The target is a TIM barrel protein of the xylose isomerase domain family from Fervidobacterium, possibly one domain of a longer chain. Its binding site is mostly loops, with some helical surface, and mixes aromatic and acidic side chains. The binder is a 122-residue nanobody, numbered sequentially along its chain rather than by an antibody scheme.

Target sequence: MKRAERQLIGTTSWLVPGTYYENARLVAQLVDFVELLVYTWDSDTFDLFEREIGKLRTLSENYGLKYSIHLPTDSLKNVGSVLNYFDGKLPVVNYVLHPYDGEEFYDLLNGDFGGRISVENLKEKVVNFKRTVFDIGHHLLGVKVDDAFLSNVVELHVMGIENGKDHRKLNLETLEQMYSILGDRMYEIEYVCFEIFDLNDLIDSLKLWKAFKKVKLYAR

Starting nanobody: QVQLQESGGGLVQAGGSLRLSCAASGTNLEFKTAGWYRQAPGKERELVASIYPADRTDYADSVKGRFTISRDNAKNTVYLQMNSLKPEDTAVYYCAVALFNVRLTLSNVNYWGQGTQVTVSS

Predicted starting complex, target first:
Amino acid sequence: MKRAERQLIGTTSWLVPGTYYENARLVAQLVDFVELLVYTWDSDTFDLFEREIGKLRTLSENYGLKYSIHLPTDSLKNVGSVLNYFDGKLPVVNYVLHPYDGEEFYDLLNGDFGGRISVENLKEKVVNFKRTVFDIGHHLLGVKVDDAFLSNVVELHVMGIENGKDHRKLNLETLEQMYSILGDRMYEIEYVCFEIFDLNDLIDSLKLWKAFKKVKLYAR
Amino acid sequence: QVQLQESGGGLVQAGGSLRLSCAASGTNLEFKTAGWYRQAPGKERELVASIYPADRTDYADSVKGRFTISRDNAKNTVYLQMNSLKPEDTAVYYCAVALFNVRLTLSNVNYWGQGTQVTVSS
Repeated sequence: MKRAERQLIGTTSWLVPGTYYENARLVAQLVDFVELLVYTWDSDTFDLFEREIGKLRTLSENYGLKYSIHLPTDSLKNVGSVLNYFDGKLPVVNYVLHPYDGEEFYDLLNGDFGGRISVENLKEKVVNFKRTVFDIGHHLLGVKVDDAFLSNVVELHVMGIENGKDHRKLNLETLEQMYSILGDRMYEIEYVCFEIFDLNDLIDSLKLWKAFKKVKLYAR
Repeated sequence: QVQLQESGGGLVQAGGSLRLSCAASGTNLEFKTAGWYRQAPGKERELVASIYPADRTDYADSVKGRFTISRDNAKNTVYLQMNSLKPEDTAVYYCAVALFNVRLTLSNVNYWGQGTQVTVSS
């Protein structure tokens, strides 16, 4: 008897206008994880998380909700601060990191958090690592990833691409392009984060994701 | 230190157009909620338009279809394109920024511009 695959499905903390907790609360029973978009770390961000961290933990306790953290894009100092802040505070399944220039970036990847960090492809830059995040929008609209990058993918960033713009409601054309790149592995990748910024579009996209799986995997 | 520099106000005939700009320094508008409030003489300050991260927008009913809010992330600037202007649009217009992806309210605005006058003559 084969076990069902355990792919965790998530969305971001920008689904609706609201704070980290306000977004997570709305979807705590709809998704497996929320990717908290922590693009900078200043005293205001720290104060907000101090007010919300207990509530975020309560969502995990009540609904099994997990978290991913999108690490800061402004400095490696802020990346370090966020890593240290969230360590042990929430059930974090992945830390998503944009590539930085310089040796300090590789020092971070070789350090204590390296086994929990995943490096995302950007429209302008691709850096490989033993754990990667594949963003279909960045790939289709920018620099293409290679097979080495794809072999290390642990998280997908999924959205529809429409009229040259990403972050749209998922559509069949984007799904077919993802399938041509990943094949059946598309449904084997551990984490799938829907980067879609509307609740109804997210719900429709989750349904389409499931329907496409049935067509590609079960009808064969 | 955050500064919001507004420009583009002035006197215009009814039916005309203006574009307001709000250039920010000391903060990155890409990841924050920005918007425009207006205040007519003797009235309370009211929200006109909001722009959120990832370009979601909201408008007051009185300006829908006539006003468009937009953002240029490379210039760290928010715009309000005002078309088909009416005398009742006459007000001081204020740029507003909240620190996070939140709805603008008077209590959660973190930074205000100094205001720019828009006067629409009949």

Every structure and effect described here is computed, not measured. At the start, CDR1 meets the target's Trp14 and Tyr39, CDR2 meets its Trp14, Pro17 and Phe197, and CDR3 reaches both the Trp14 to Gly18 loop and Asp44, Thr45 and Leu48. Each mutant is built from, and compared with, the best nanobody so far, called the working design.

Q: Would p.Phe100Asn disrupt binding to the target?

A: No, predicted binding improves. In CDR3, Phe100 lies against the target's Asp44, Thr45 and Leu48, whereas Asn100 touches its Tyr20. Binder Lys32 gains a salt bridge to target Asp42, while binder Phe31 trades target Trp14 for Thr40. Removing a bulky ring may let the loops settle beside the acidic patch. This mutant becomes the working design.

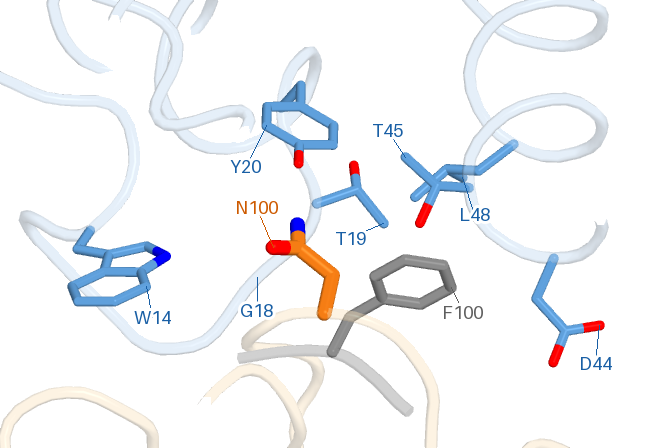
Close-up of p.Phe100Asn with target Tyr20, Asp44, Thr45 and Leu48, showing the old side chain in gray, the new in orange and the target's residues in blue. Here and below, any dashes link polar atoms that lie close in one sampled model; the text follows the consensus of the predictions, so the two can differ.

Q: Is binding preserved in the p.Phe31Trp/p.Arg56Glu mutant?

A: No, it is predicted to drop sharply. In CDR1, Trp31 keeps the target's Tyr39 and Thr40 and adds Trp14. In CDR2, Glu56 loses the arginine's contact with target Pro17. The larger ring or the reversed charge could be responsible, and the pair is discarded.

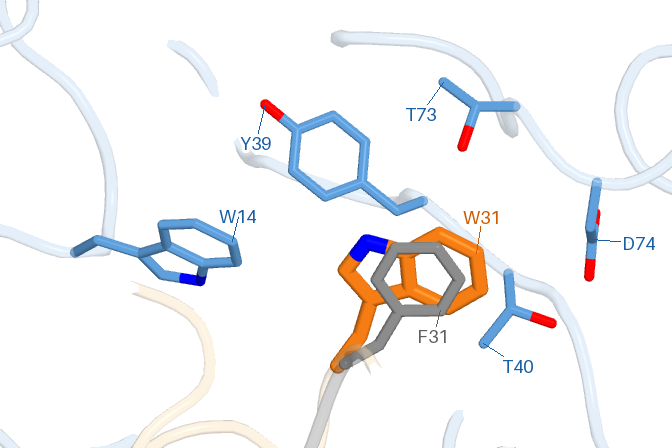
Close-up of p.Phe31Trp with target Trp14, Tyr39 and Thr40.

Q: Does binding survive p.Phe31Tyr/p.Lys32Asn intact?

A: No, it weakens in the model. Tyr31 adds a hydrogen bond to target Thr73 and a contact with Trp14, but neutral Asn32 gives up the lysine's salt bridges to target Asp42 and Asp44. The lost charge pairing is a plausible cause, though this mutant alone cannot separate the two mutations. Neither is kept.

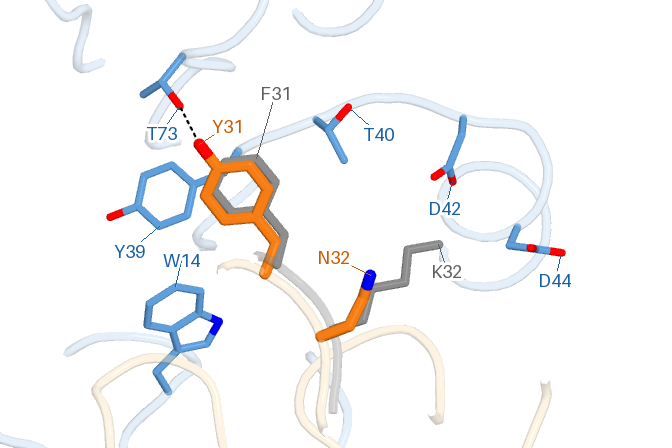
Close-up of p.Phe31Tyr/p.Lys32Asn with target Tyr39, Asp42, Asp44 and Thr73.

Q: What happens to affinity when p.Asn100Trp/p.Val102Leu is introduced?

A: Predicted affinity falls steeply. Binder residue 100 moves from the target's Tyr20 to Leu48, and residue 102 from Thr19 to Gly18. Both side chains grow, and both return to contacts seen in the starting design. That fits a dislike of large rings at 100, but Leu102 may share the blame. The working design stands.

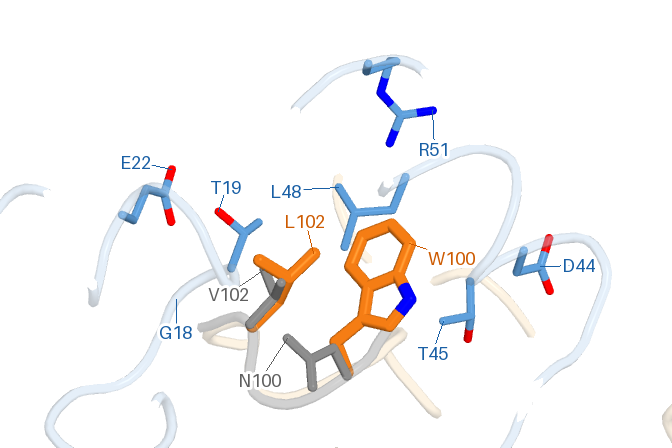
Close-up of p.Asn100Trp/p.Val102Leu with target Gly18, Thr19 and Leu48.

Q: Does p.Pro53Ile/p.Ala54Asp make the nanobody bind better?

A: No, it is expected to bind far worse. In CDR2, Ile53 leaves the target's Trp14 for Tyr39, and Asp54 keeps Trp14 but loses Phe197. The nanobody repositions, pulling its Tyr52 and Arg56 off target Pro17. Losing proline's rigidity or placing a charge against aromatic rings could each be costly. Both mutations are dropped.

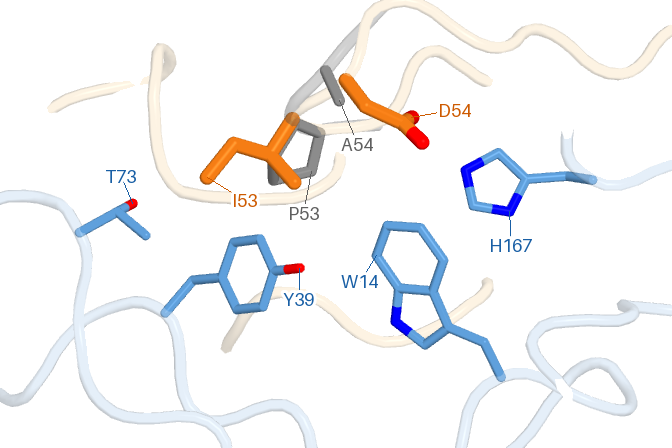
Close-up of p.Pro53Ile/p.Ala54Asp with target Trp14 and Tyr39, the old binder overlaid on the new pose.

Q: Would p.Lys32Asn alone disrupt binding?

A: Yes, predicted binding is reduced. The salt bridges to target Asp42 and Asp44 vanish, and the short, neutral asparagine finds no lasting partner. This mutation is therefore enough to account for the decline seen when it accompanies Tyr31. Lysine stays.

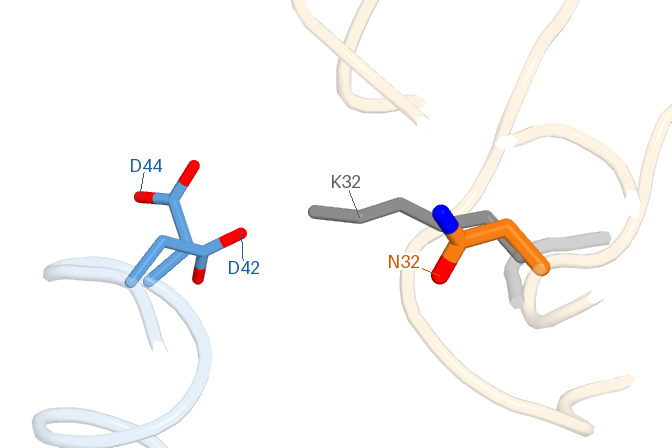
Close-up of p.Lys32Asn with target Asp42 and Asp44.

Q: Is binding preserved in the p.Tyr52Lys mutant?

A: No, the prediction is much worse. Tyr52 in CDR2 rests against the target's Pro17, a common pairing of rings. With lysine, the nanobody cannot be placed reliably, so its new contacts are unknown. A positive charge may be unwelcome beside this nonpolar residue. The mutation is set aside.

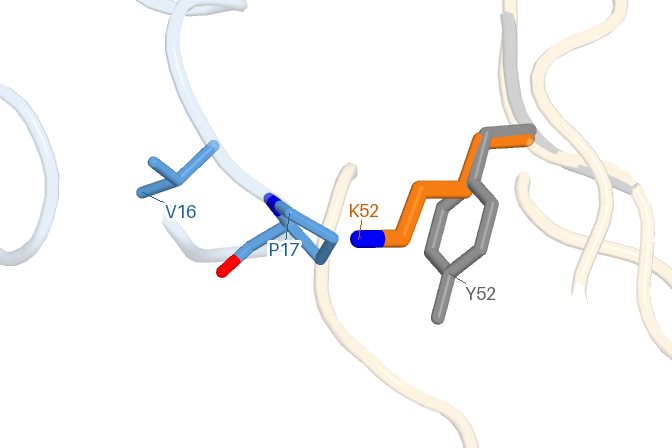
Close-up of p.Tyr52Lys with target Val16 and Pro17, the mutant overlaid on the earlier design's pose.

Q: Does binding survive p.Leu99Val intact?

A: Yes, and it is predicted to improve. Leu99 in CDR3 touches the target's Asp44, and Val99 keeps that contact while adding Leu48. The shorter, branched side chain probably fits more snugly against this helical surface. This mutant is the new working design.

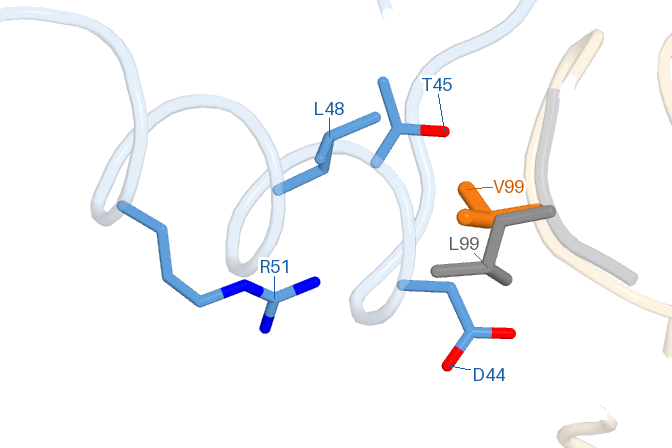
Close-up of p.Leu99Val with target Asp44, Thr45 and Leu48.

Q: What happens to affinity with p.Phe31Tyr alone?

A: Computed affinity holds about steady. The ring still sits against the target's Tyr39 and Thr40, and its hydroxyl bonds to Thr73. A new hydrogen bond need not bring a gain, perhaps because both partners must give up water to form it. Phe31 remains.

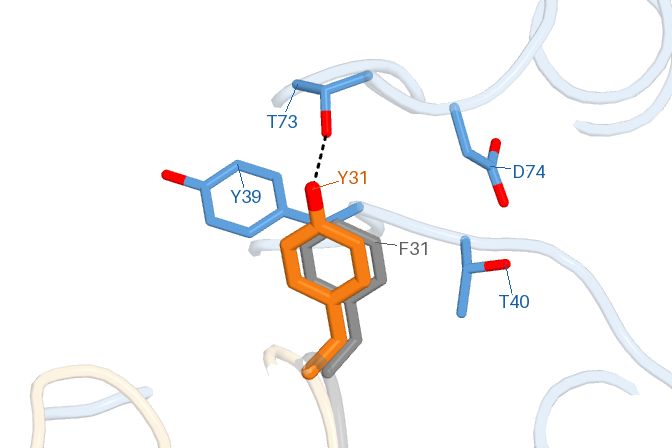
Close-up of p.Phe31Tyr with target Tyr39, Thr40 and Thr73.

Q: Does p.Lys32Arg/p.Ala54Leu make the nanobody bind better?

A: Yes, predicted binding goes up. Arg32 keeps the salt bridges to target Asp42 and Asp44 and also lies against Asp44. Leu54 offers a larger nonpolar surface to the alanine's partners, target Trp14 and Phe197. Binder Asn101 gains hydrogen bonds to the target backbone at Ser13 and Gly18, and binder Arg56 moves its backbone bond from target Leu15 to Trp14. Either mutation may supply the benefit, and both join the working design.

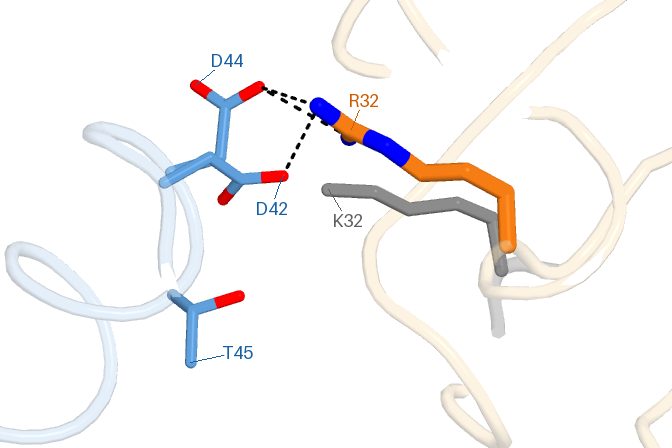
Close-up of p.Lys32Arg with target Asp42, Asp44 and Thr45.

Q: Would p.Tyr52Gln disrupt binding?

A: No, modelled binding looks undisturbed. Gln52 touches the target's Trp14 instead of Pro17, and the nanobody resettles with its Pro53 and Leu54 against target Tyr39. A ring at 52 thus seems dispensable, and lysine's earlier cost may reflect its charge, although the surrounding design has changed too. With no gain, Tyr52 is retained.

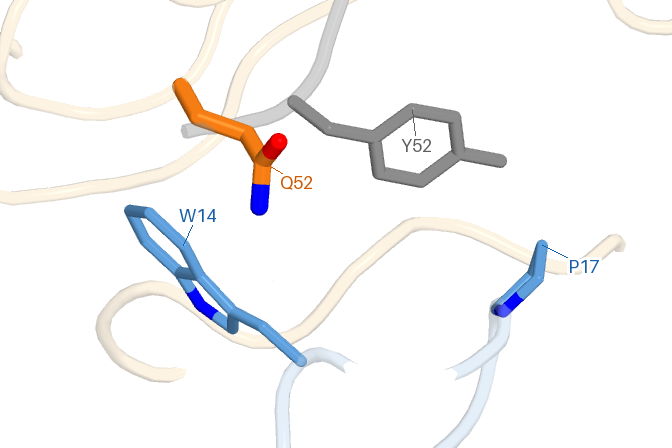
Close-up of p.Tyr52Gln with target Trp14 and Pro17.

Q: Is binding preserved in the p.Arg56Asn mutant?

A: Yes, it is essentially preserved in the prediction. Arg56 hydrogen-bonds to the target backbone at Trp14 and Phe197 and leans on Phe197, while Asn56 only grazes Pro17. Binder Asn101 also loses its recently gained bonds to target Ser13 and Gly18. The contacts do not explain why so little changes. The working design keeps arginine.

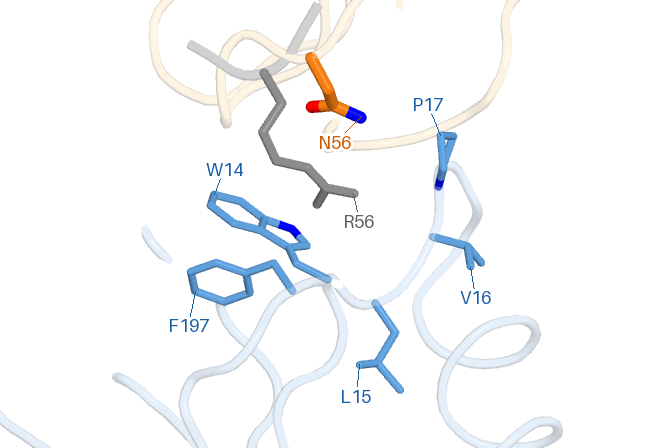
Close-up of p.Arg56Asn with target Trp14, Pro17 and Phe197.

Q: Does binding survive p.Asn28Ser/p.Arg56Ile intact?

A: Yes, predicted binding is about the same. Residue 28 in CDR1 has no persistent target contact in either form, and Ile56 loses all of the arginine's. The nanobody shifts, bringing its Tyr52 to target Trp14 and its Pro53 to Tyr39. Again Arg56 appears to contribute less than its contacts suggest. Neither mutation is adopted.

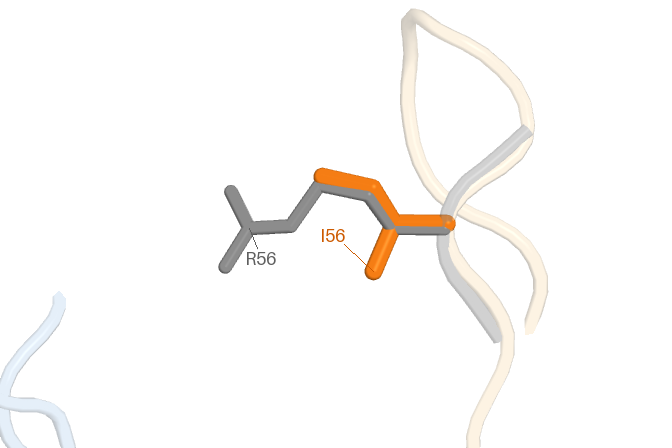
Close-up of p.Arg56Ile, the old binder overlaid on the new pose, with no target residue near enough to draw.

Q: What happens to affinity when p.Val102Thr is introduced?

A: Predicted affinity hardly moves. Threonine has nearly the shape of valine and touches the same target residue, Thr19. This CDR3 position apparently accepts a small branched side chain, polar or not. Val102 stays.

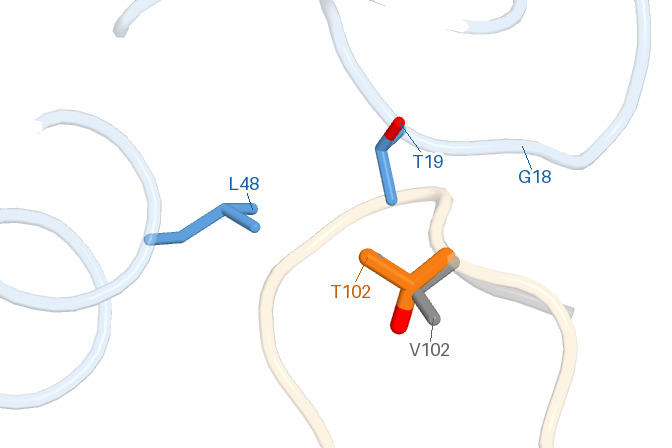
Close-up of p.Val102Thr with target Gly18 and Thr19.

Q: Does p.Arg32Ser make the nanobody bind better?

A: No, it binds worse in the model. Serine loses the salt bridges to target Asp42 and Asp44, and binder Val99 slips off target Leu48. A new hydrogen bond from binder Asn100 to target Tyr20 does not compensate. As with asparagine, a short, neutral side chain seems unable to serve this acidic pair, so Arg32 is kept.

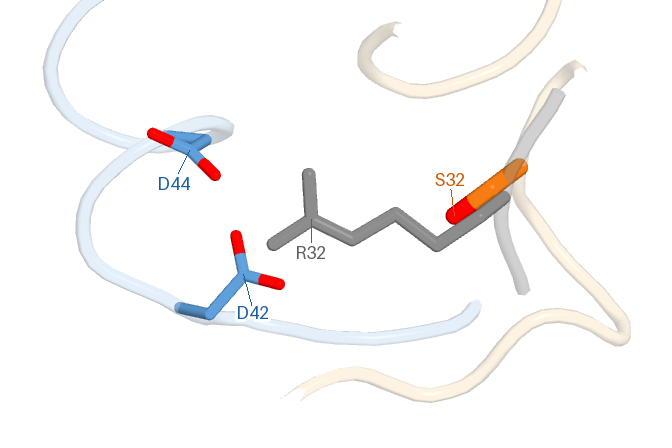
Close-up of p.Arg32Ser with target Asp42 and Asp44.

The best design overall is p.Lys32Arg/p.Ala54Leu/p.Leu99Val/p.Phe100Asn. It is predicted to bind far better than the starting nanobody, with a confidently modelled interface.

Final nanobody: QVQLQESGGGLVQAGGSLRLSCAASGTNLEFRTAGWYRQAPGKERELVASIYPLDRTDYADSVKGRFTISRDNAKNTVYLQMNSLKPEDTAVYYCAVAVNNVRLTLSNVNYWGQGTQVTVSS

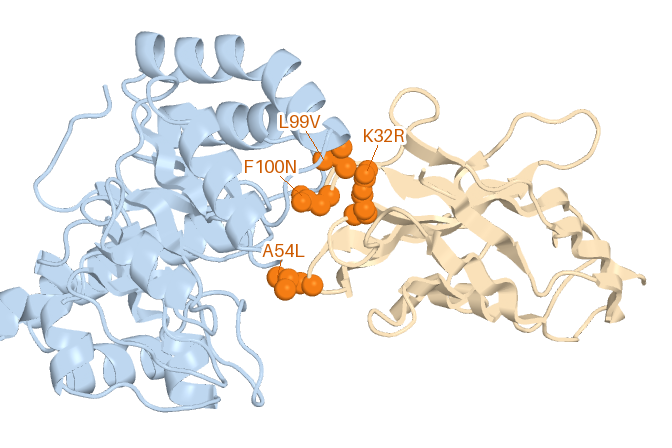
The whole final complex, with the target in pale blue, the binder in pale orange and side chains that differ from the start as orange spheres.

Against this target, the predictions most consistently favor a long, positive side chain at binder position 32, facing the target's Asp42 and Asp44. They also favor compact valine at 99, against target Asp44 and Leu48, and asparagine over phenylalanine at 100, even though Asn100 ends up without a lasting contact. On the target's aromatic surface, phenylalanine or tyrosine suits binder position 31 beside Tyr39 and Thr40. Binder Pro53 and Leu54 cover target Trp14, with Leu54 also reaching Phe197, though leucine's benefit is never isolated. Binder Asn101 and Arg103 hold the target's Ser13 to Gly18 loop, but neither is varied.

The models tolerate glutamine at binder position 52, asparagine or isoleucine at 56, and threonine at 102. They disfavor short, neutral residues at 32 and lysine at 52. The pairs p.Phe31Trp/p.Arg56Glu, p.Asn100Trp/p.Val102Leu and p.Pro53Ile/p.Ala54Asp all bring large predicted losses, which suggests caution with added tryptophans and with acidic residues in CDR2, although no single mutation among them can be blamed.